Substitutions in a minibinder against TsaE

A loop tryptophan marks the site considered here on the tRNA threonylcarbamoyladenosine biosynthesis protein TsaE, from Bacteria candidate phyla. All structures and outcomes below come from computation, and no affinity has been measured.

Target sequence: MNMEKIFIIEKVEDLSKIVDFILSMKISSPLIFLYGNLGAGKTEFVRSFSKNFGIENVSSPTFNIVHRYENDKVKITHIDLYRITTLSHFLELDPYQLFEDSNFTFIEWPEILEQLDLKDYNLIKIFIEIVDEKRKVKILC

Starting binder: QDEEYERLYELYVAARERVYEFDEMGIDDPETEAEYQAALEELRRYQDQLAELIERREEEEERAAQ

The two are predicted to dock like this:
Amino acid sequence: MNMEKIFIIEKVEDLSKIVDFILSMKISSPLIFLYGNLGAGKTEFVRSFSKNFGIENVSSPTFNIVHRYENDKVKITHIDLYRITTLSHFLELDPYQLFEDSNFTFIEWPEILEQLDLKDYNLIKIFIEIVDEKRKVKILC
Amino acid sequence: QDEEYERLYELYVAARERVYEFDEMGIDDPETEAEYQAALEELRRYQDQLAELIERREEEEERAAQ
Repeated sequence: MNMEKIFIIEKVEDLSKIVDFILSMKISSPLIFLYGNLGAGKTEFVRSFSKNFGIENVSSPTFNIVHRYENDKVKITHIDLYRITTLSHFLELDPYQLFEDSNFTFIEWPEILEQLDLKDYNLIKIFIEIVDEKRKVKILC
Repeated sequence: QDEEYERLYELYVAARERVYEFDEMGIDDPETEAEYQAALEELRRYQDQLAELIERREEEEERAAQ
């Protein structure tokens, strides 16, 4: 971990500040782990991030596990592991190919992946917590 | 080592699966609603504990990599 940053977010539109911060770091092809309880705003963060590139139809990939969004500027992969609790099931998704084919990969419910050695990847870990009706967002990278 | 994480992860997964079962079956009476809220609280607690452990491990790895 080289950096820790904390944001306090009162309104959904304030998520753009976090999007701008992440983009300013210019990290190549990051894997972005989204930690947070049900309803914390993980999918909304992906939507806000993708909107920065003109991608508007972001929805939770809970049923399909993987959604991919692409235009002439960016390829975004959005993975939701809520229903995947073993590494063997995760590996059946061929995830390393998905990572390599993406400019940004977002992973909701990433806790199972803490068991993997991902040293060759650029990881950004984002923890979203609701405190007193506000969102505290911690970024480790 | 990782024994604390693995044990906590197992508890977290069990709590996740319990919440998921309620989401699939529906909730239509006060006793079931109370059980669902307890399951949500349990999931929240284990997830928070995992997050704290992950943050601690990140700090330890940074010190070791100097």

The tryptophan is target W109. The binder has 66 residues and two helices. Helix 1 runs from the short target helix at E111–Q115 to the loop at L81–T85. Helix 2 passes the target loop at G36–L38 and crosses strands bearing K125, F127, K138 and L140. Each variant is made from, and compared with, the best design so far, initially the starting binder.

1. The E17D, L50A variant is predicted to bind the target much less avidly than the starting design. It cannot be placed reliably on the target. Binder E17 only grazes target T85, whereas L50 packs against target E111. Shortening the leucine may leave a gap, although neither substitution is tested alone.

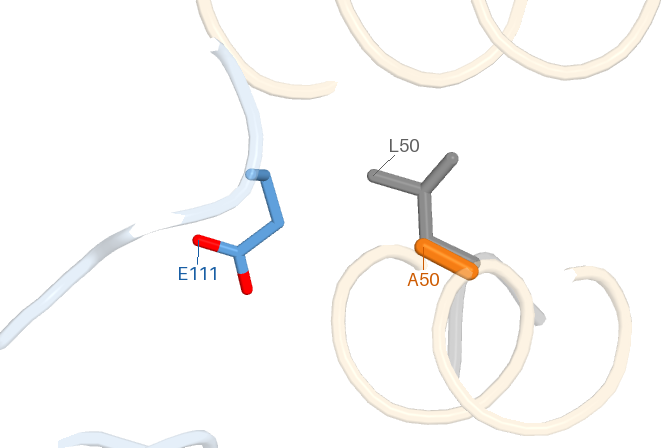
L50A beside target E111, with the variant overlaid on the earlier pose, the old side chain gray, the new one orange and target residues blue. The close-ups each come from a single predicted structure, whose polar contacts are dashed; the text counts only contacts that most of the models share.

2. The predicted effect of I54L, E55F and R57Y, all in helix 2, is weaker binding. Binder L54 keeps target Y35 and E114 and adds F127, while Y57 finds no stable partner. F55 reaches target L140 but gives up the glutamate's salt bridge to K138, and binder R44 and Q47 loosen their hold on target N37. The added nonpolar contact apparently does not repay these losses.

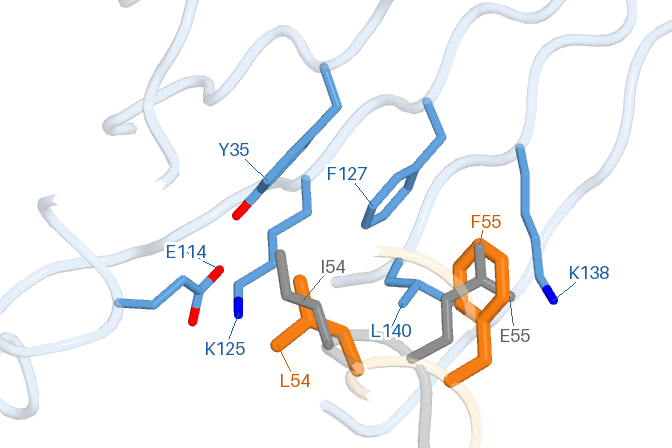
I54L and E55F with target Y35, E114, F127, K138 and L140.

3. Checked in silico, L50M with A51Y looks like a wash. Binder M50 rests on target E111 as leucine does. Y51 adds packing on target Y35 and hydrogen bonds to E111 and the G36 backbone, but binder Q47 loses its bonds to those same partners. The tyrosine seems to take over existing interactions, for little net gain.

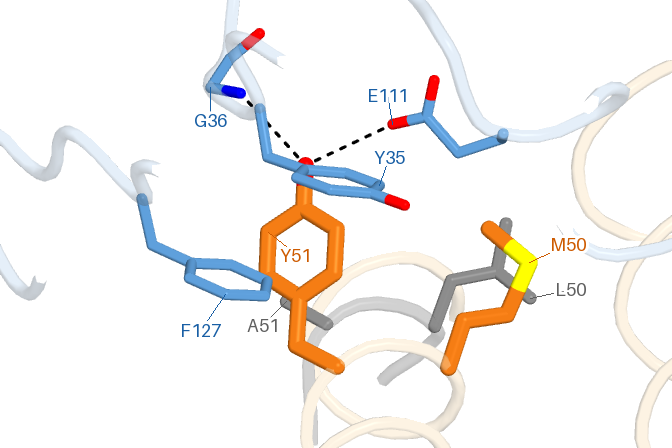
A51Y and L50M with target Y35, G36, E111 and F127.

4. With R16V, E17L and L40F, the binder is expected to bind far less avidly. No dependable pose emerges. Binder E17 and L40 are marginal contacts, but R16 packs on target Y82 and W109 and hydrogen-bonds to the backbone of L81, Y82 and I84. Valine has neither that reach nor side-chain donors, making R16V the leading suspect.

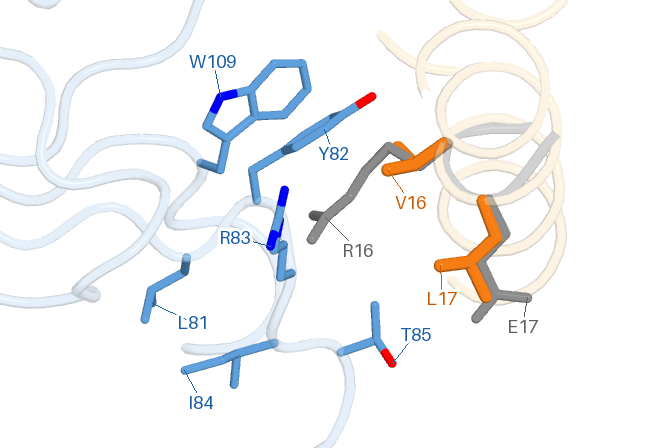
R16V and E17L overlaid on the earlier pose, near target L81–T85 and W109.

5. The binder receives Y9G, Y12V and E55Y, and the predicted outcome is a steep decline. Its placement is uncertain. The substitutions remove the helix 1 rings that cover target W109, E111 and I112, along with the acid that pairs with target K138. Glycine also tends to destabilize helices, so several causes are plausible.

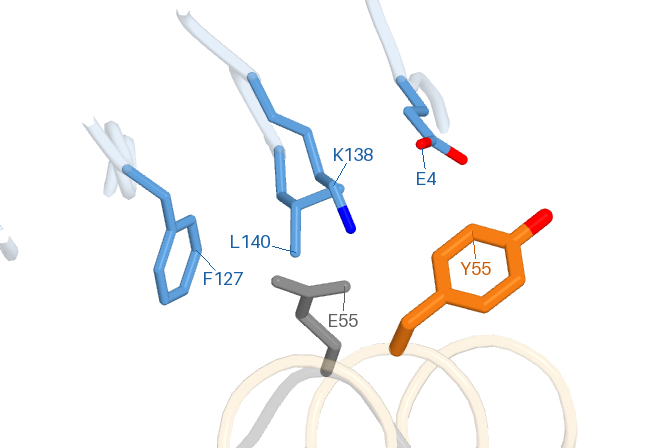
E55Y with target E4, F127, K138 and L140.

6. The Y9L, V13I variant is predicted to bind more avidly than the starting design. Binder L9 forgoes a hydrogen bond to the target T85 backbone, but keeps E111 and I112 and adds Q115. I13 extends from target T85 to I112. Nearby, binder Y5 gains target Q115, and binder E17 hydrogen-bonds to target T85. Aliphatic side chains may fit more closely around target I112. Both substitutions are carried forward.

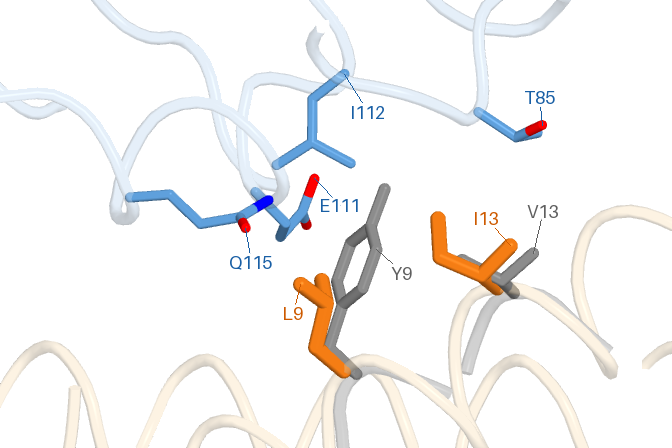
Y9L and V13I with target T85, E111, I112 and Q115.

7. R16L and Q47Y together are expected to weaken binding. Binder L16 still touches target Y82 but loses W109 and the bonds to the loop backbone. Y47 retains hydrogen bonds to target G36 and E111, though not N37. Binder L9 and Y12 both withdraw from target E111, suggesting that helix 1 sits less well despite a new salt bridge from binder D23 to target R83.

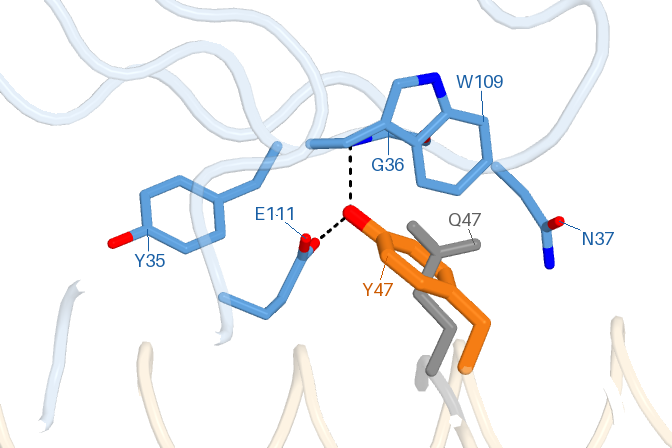
Q47Y with target Y35, G36, N37, W109 and E111.

8. Modelled together, Y20W, L43F and Q47N appear to leave binding about the same. Binder W20 covers target Y82 and R83 much as tyrosine does, and F43 packs on target L38, Y82 and W109. The shorter N47 merely touches target N37, losing the glutamine's hydrogen bonds. Aromatic packing may offset that loss, but the substitutions are not retained.

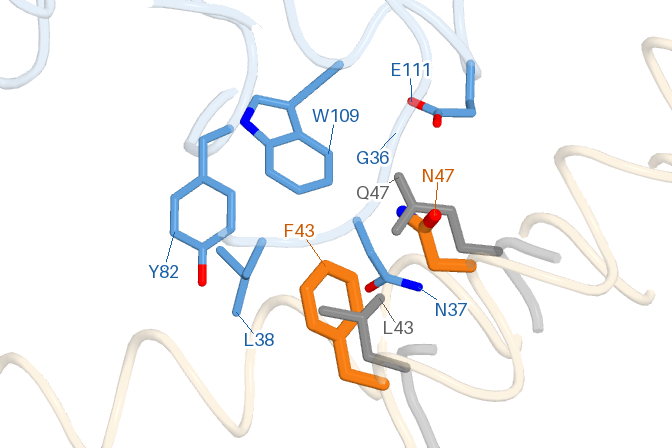
Q47N and L43F with target G36–L38, Y82, W109 and E111.

9. With Q1V and Q47D, the binder is predicted to bind much more weakly. The model finds no trustworthy arrangement. Binder Q1 has no lasting target contact, which points to position 47. Since the similarly sized asparagine is tolerated in variant 8, charge is the likelier problem: aspartate would face target E111 and could not donate a hydrogen bond to the G36 backbone.

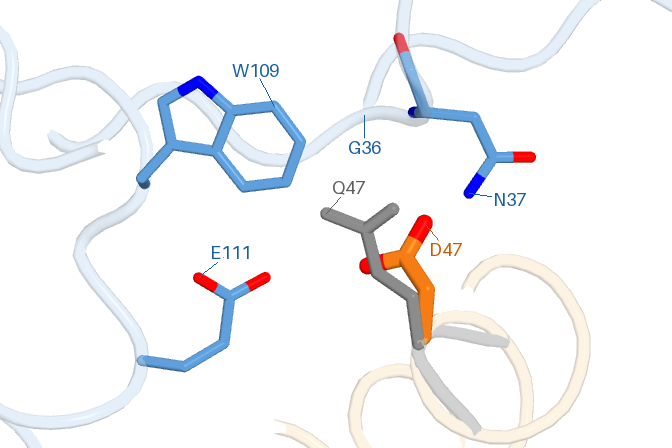
Q47D overlaid on the earlier pose, with target G36, N37, W109 and E111.

10. The next substitutions are Q1M, A51M and E62M, and the computed outcome is an improvement. Binder M1 only brushes target E114. M51 trades target F127 for Y35 and G36. M62 packs on target N2, M3, E4 and L140, where glutamate made only glancing contact with the chain's start. Flexible, nonpolar side chains plausibly fill space at both sites, though their shares cannot be separated. All three are carried forward.

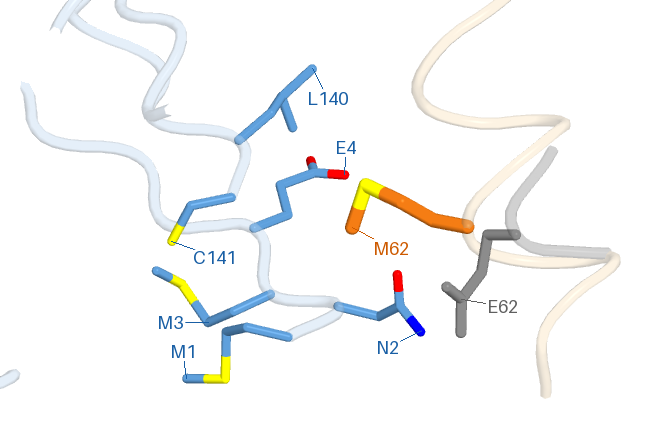
E62M with target M1–E4, L140 and C141.

11. The R16A, E55P variant is expected to bind far less avidly than the best design so far. No reliable complex is obtained. Alanine removes the arginine's bonds to the target L81–I84 backbone, while proline removes the salt bridge to target K138 and may distort helix 2. Either could be responsible.

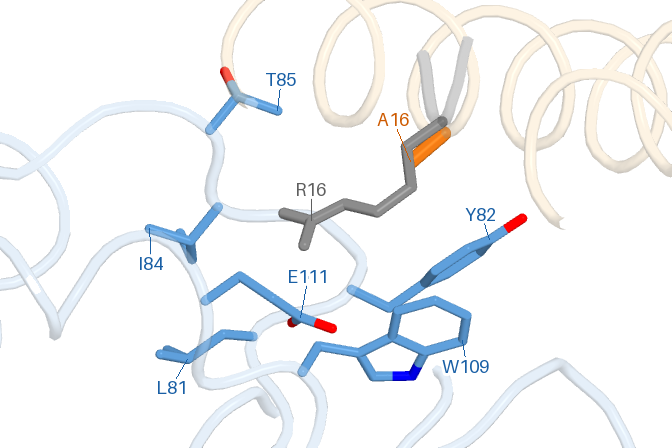
R16A overlaid on the earlier pose, with target L81, Y82, I84 and W109.

12. The predicted effect of E17K, E58T and E59L is stronger binding. Binder K17 lets go of target T85. T58 replaces a salt bridge to target K125 with a hydrogen bond, and L59 drops a salt bridge to target K138. Both still pack on target L140. The old glutamates at 58 and 59 lie near target E114 and E4, respectively, so relief of repulsion may outweigh the lost ion pairs. All three substitutions are kept.

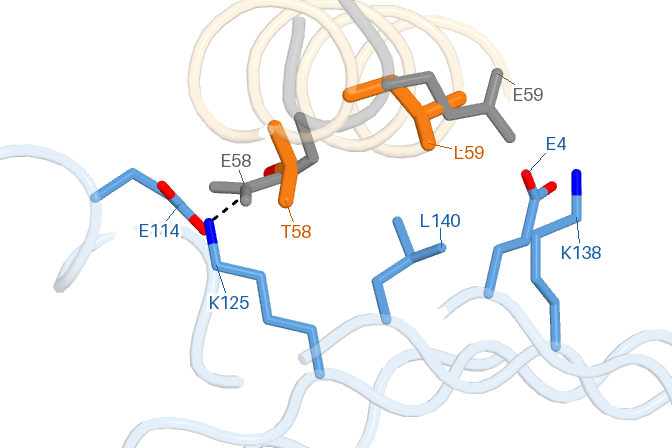
E58T and E59L with target E4, E114, K125, K138 and L140.

13. In silico, Y12F with Q47R looks like a downgrade. Binder F12 packs on target W109 and E111 but lacks the hydroxyl that bonds to E111. R47 keeps the bond to the target G36 backbone, yet loses those to N37 and E111 and its contact with W109. Despite its opposite charge, the arginine forms no salt bridge with target E111, perhaps because it fits the space poorly.

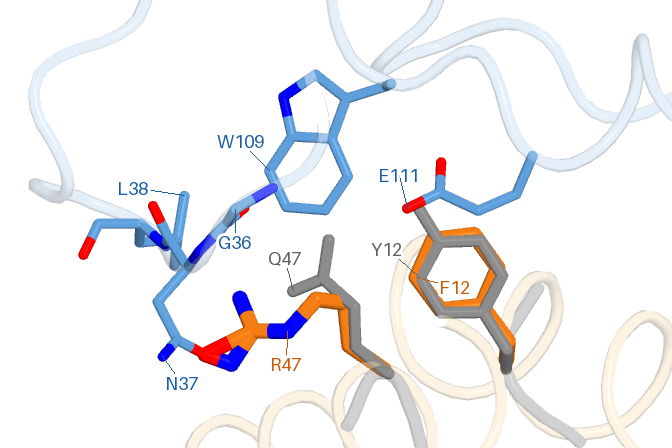
Q47R and Y12F with target G36–L38, W109 and E111.

14. With Y12T, M25Q and Q47N, the modelled binder may well bind just as before. Binder T12 leaves target E111, position 25 stays off the interface, and N47 holds only target N37. Binder R16 also loses its bonds to the target backbone, while binder E24 gains a salt bridge to target R83 and binder L43 meets target L38. The contacts do not readily explain why so much loss is tolerated. The variant is not adopted.

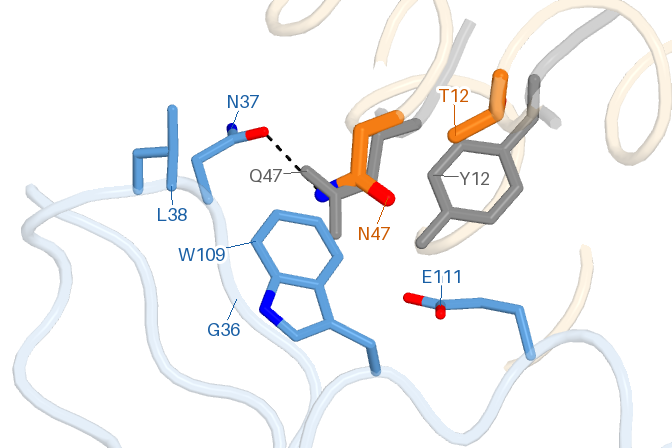
Q47N and Y12T with target G36–L38, W109 and E111.

15. L59I and R63H are introduced near the end of helix 2, and the predicted outcome is no real change. Binder I59 packs on target L140 as leucine does, and neither residue at position 63 engages the target steadily. Either aliphatic isomer appears adequate at 59, and the leucine stays.

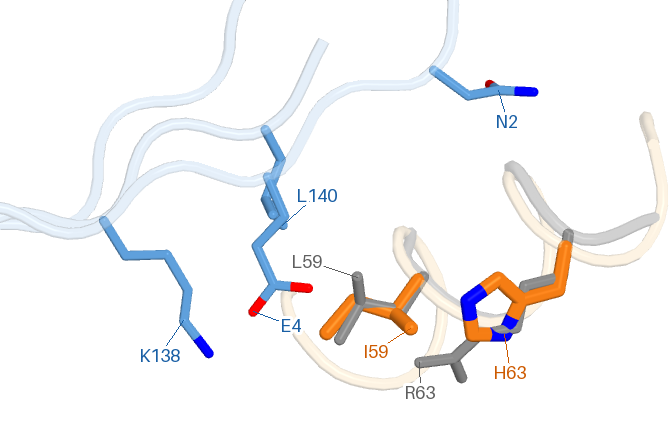
L59I and R63H with target N2, E4, K138 and L140.

16. The Y20F, E55P variant is predicted to bind much less avidly than the best design so far. Binder F20 keeps target R83 but loses Y82, and P55 keeps target F127 but loses K138. Binder Y5 also slips from target I112 and Q115. Such distant changes would fit a proline disturbing the helix pair, although Y20F may contribute.

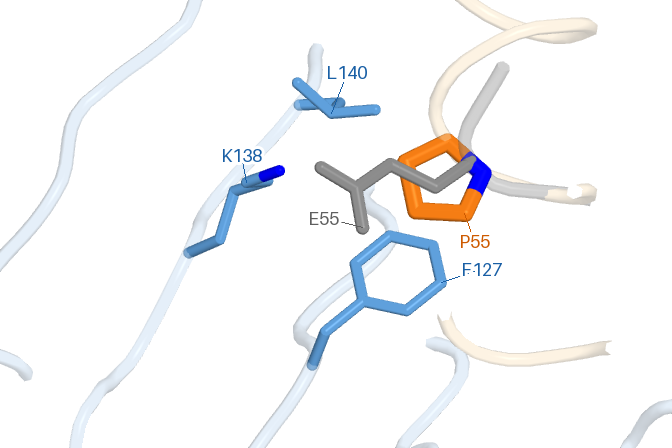
E55P with target F127, K138 and L140.

17. The expected effect of I13Y, D48G and E55R is a loss of affinity. Binder Y13 adds contact with target I112, but G48 forfeits a hydrogen bond to target N37 and may loosen helix 2. R55 forms a salt bridge with target E4 while placing a positive charge beside target K138. As in variant 2, new contacts at 55 do not seem to replace the original ion pair.

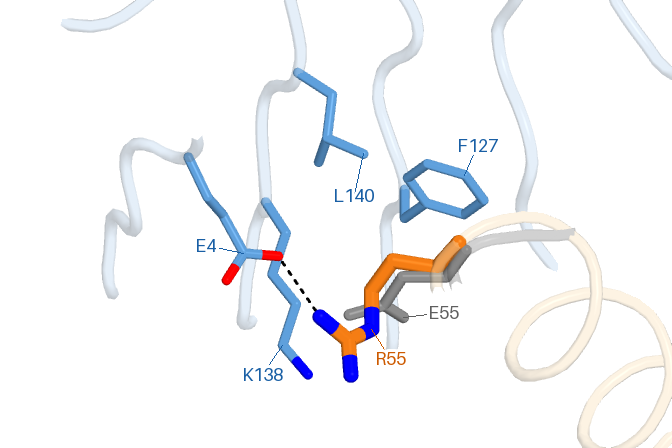
E55R with target E4, F127, K138 and L140.

18. Evaluated computationally, I13N with M51Y looks like a step down. Binder N13 hydrogen-bonds to the target T85 backbone but offers less nonpolar surface. Y51 bonds to target G36 and E111, while binder Q47 loses its bonds to target N37 and E111 and its packing on W109. As in variant 3, tyrosine at 51 appears to compete with Q47.

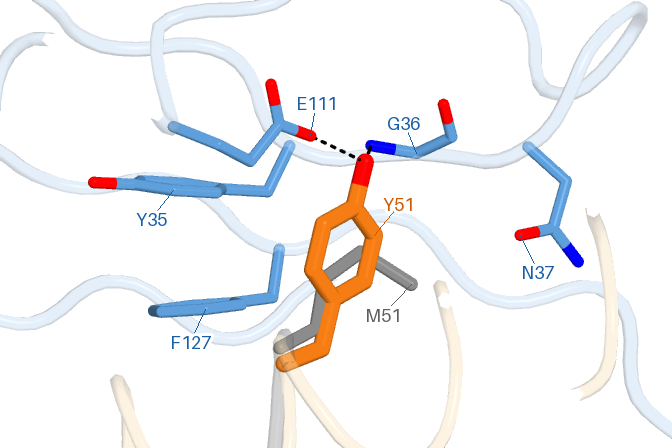
M51Y with target Y35–N37, E111 and F127.

The best design overall is variant 12, which carries Q1M, Y9L, V13I, E17K, A51M, E58T, E59L and E62M. Its interface is modelled with confidence, and it is predicted to bind far better than the starting design.

Final binder: MDEEYERLLELYIAARKRVYEFDEMGIDDPETEAEYQAALEELRRYQDQLMELIERRTLEEMRAAQ

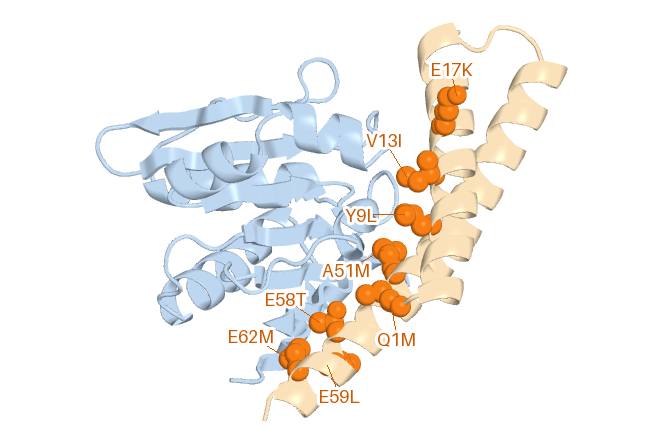
The final complex, with the target pale blue, the binder pale orange and side chains that differ from the start as orange spheres.

On helix 1, the predictions favor Y5 against the short target helix, aliphatic residues at 9 and 13 near target I112 and T85, and arginine at 16 reaching the target L81–I84 backbone. Every variant replacing R16 fares worse, although its hydrogen bonds lapse without penalty in variant 14. Binder Y20 covers target Y82 and R83, with tryptophan tolerated. Binder Y12 bonds to target E111 but appears dispensable in at least one setting.

On helix 2, they favor a neutral amide at 47 beside target N37, leucine or methionine at 50 against target E111, methionine at 51 and isoleucine at 54 over target Y35, and glutamate at 55 paired with target K138. Around target L140, they favor threonine at 58 and nonpolar residues at 59 and 62. They disfavor charge at 47, acids that sit close to target acids, proline or glycine within the helices, and bulky residues that displace a neighbor's hydrogen bonds. Because every variant combines substitutions, each single-position preference remains an inference.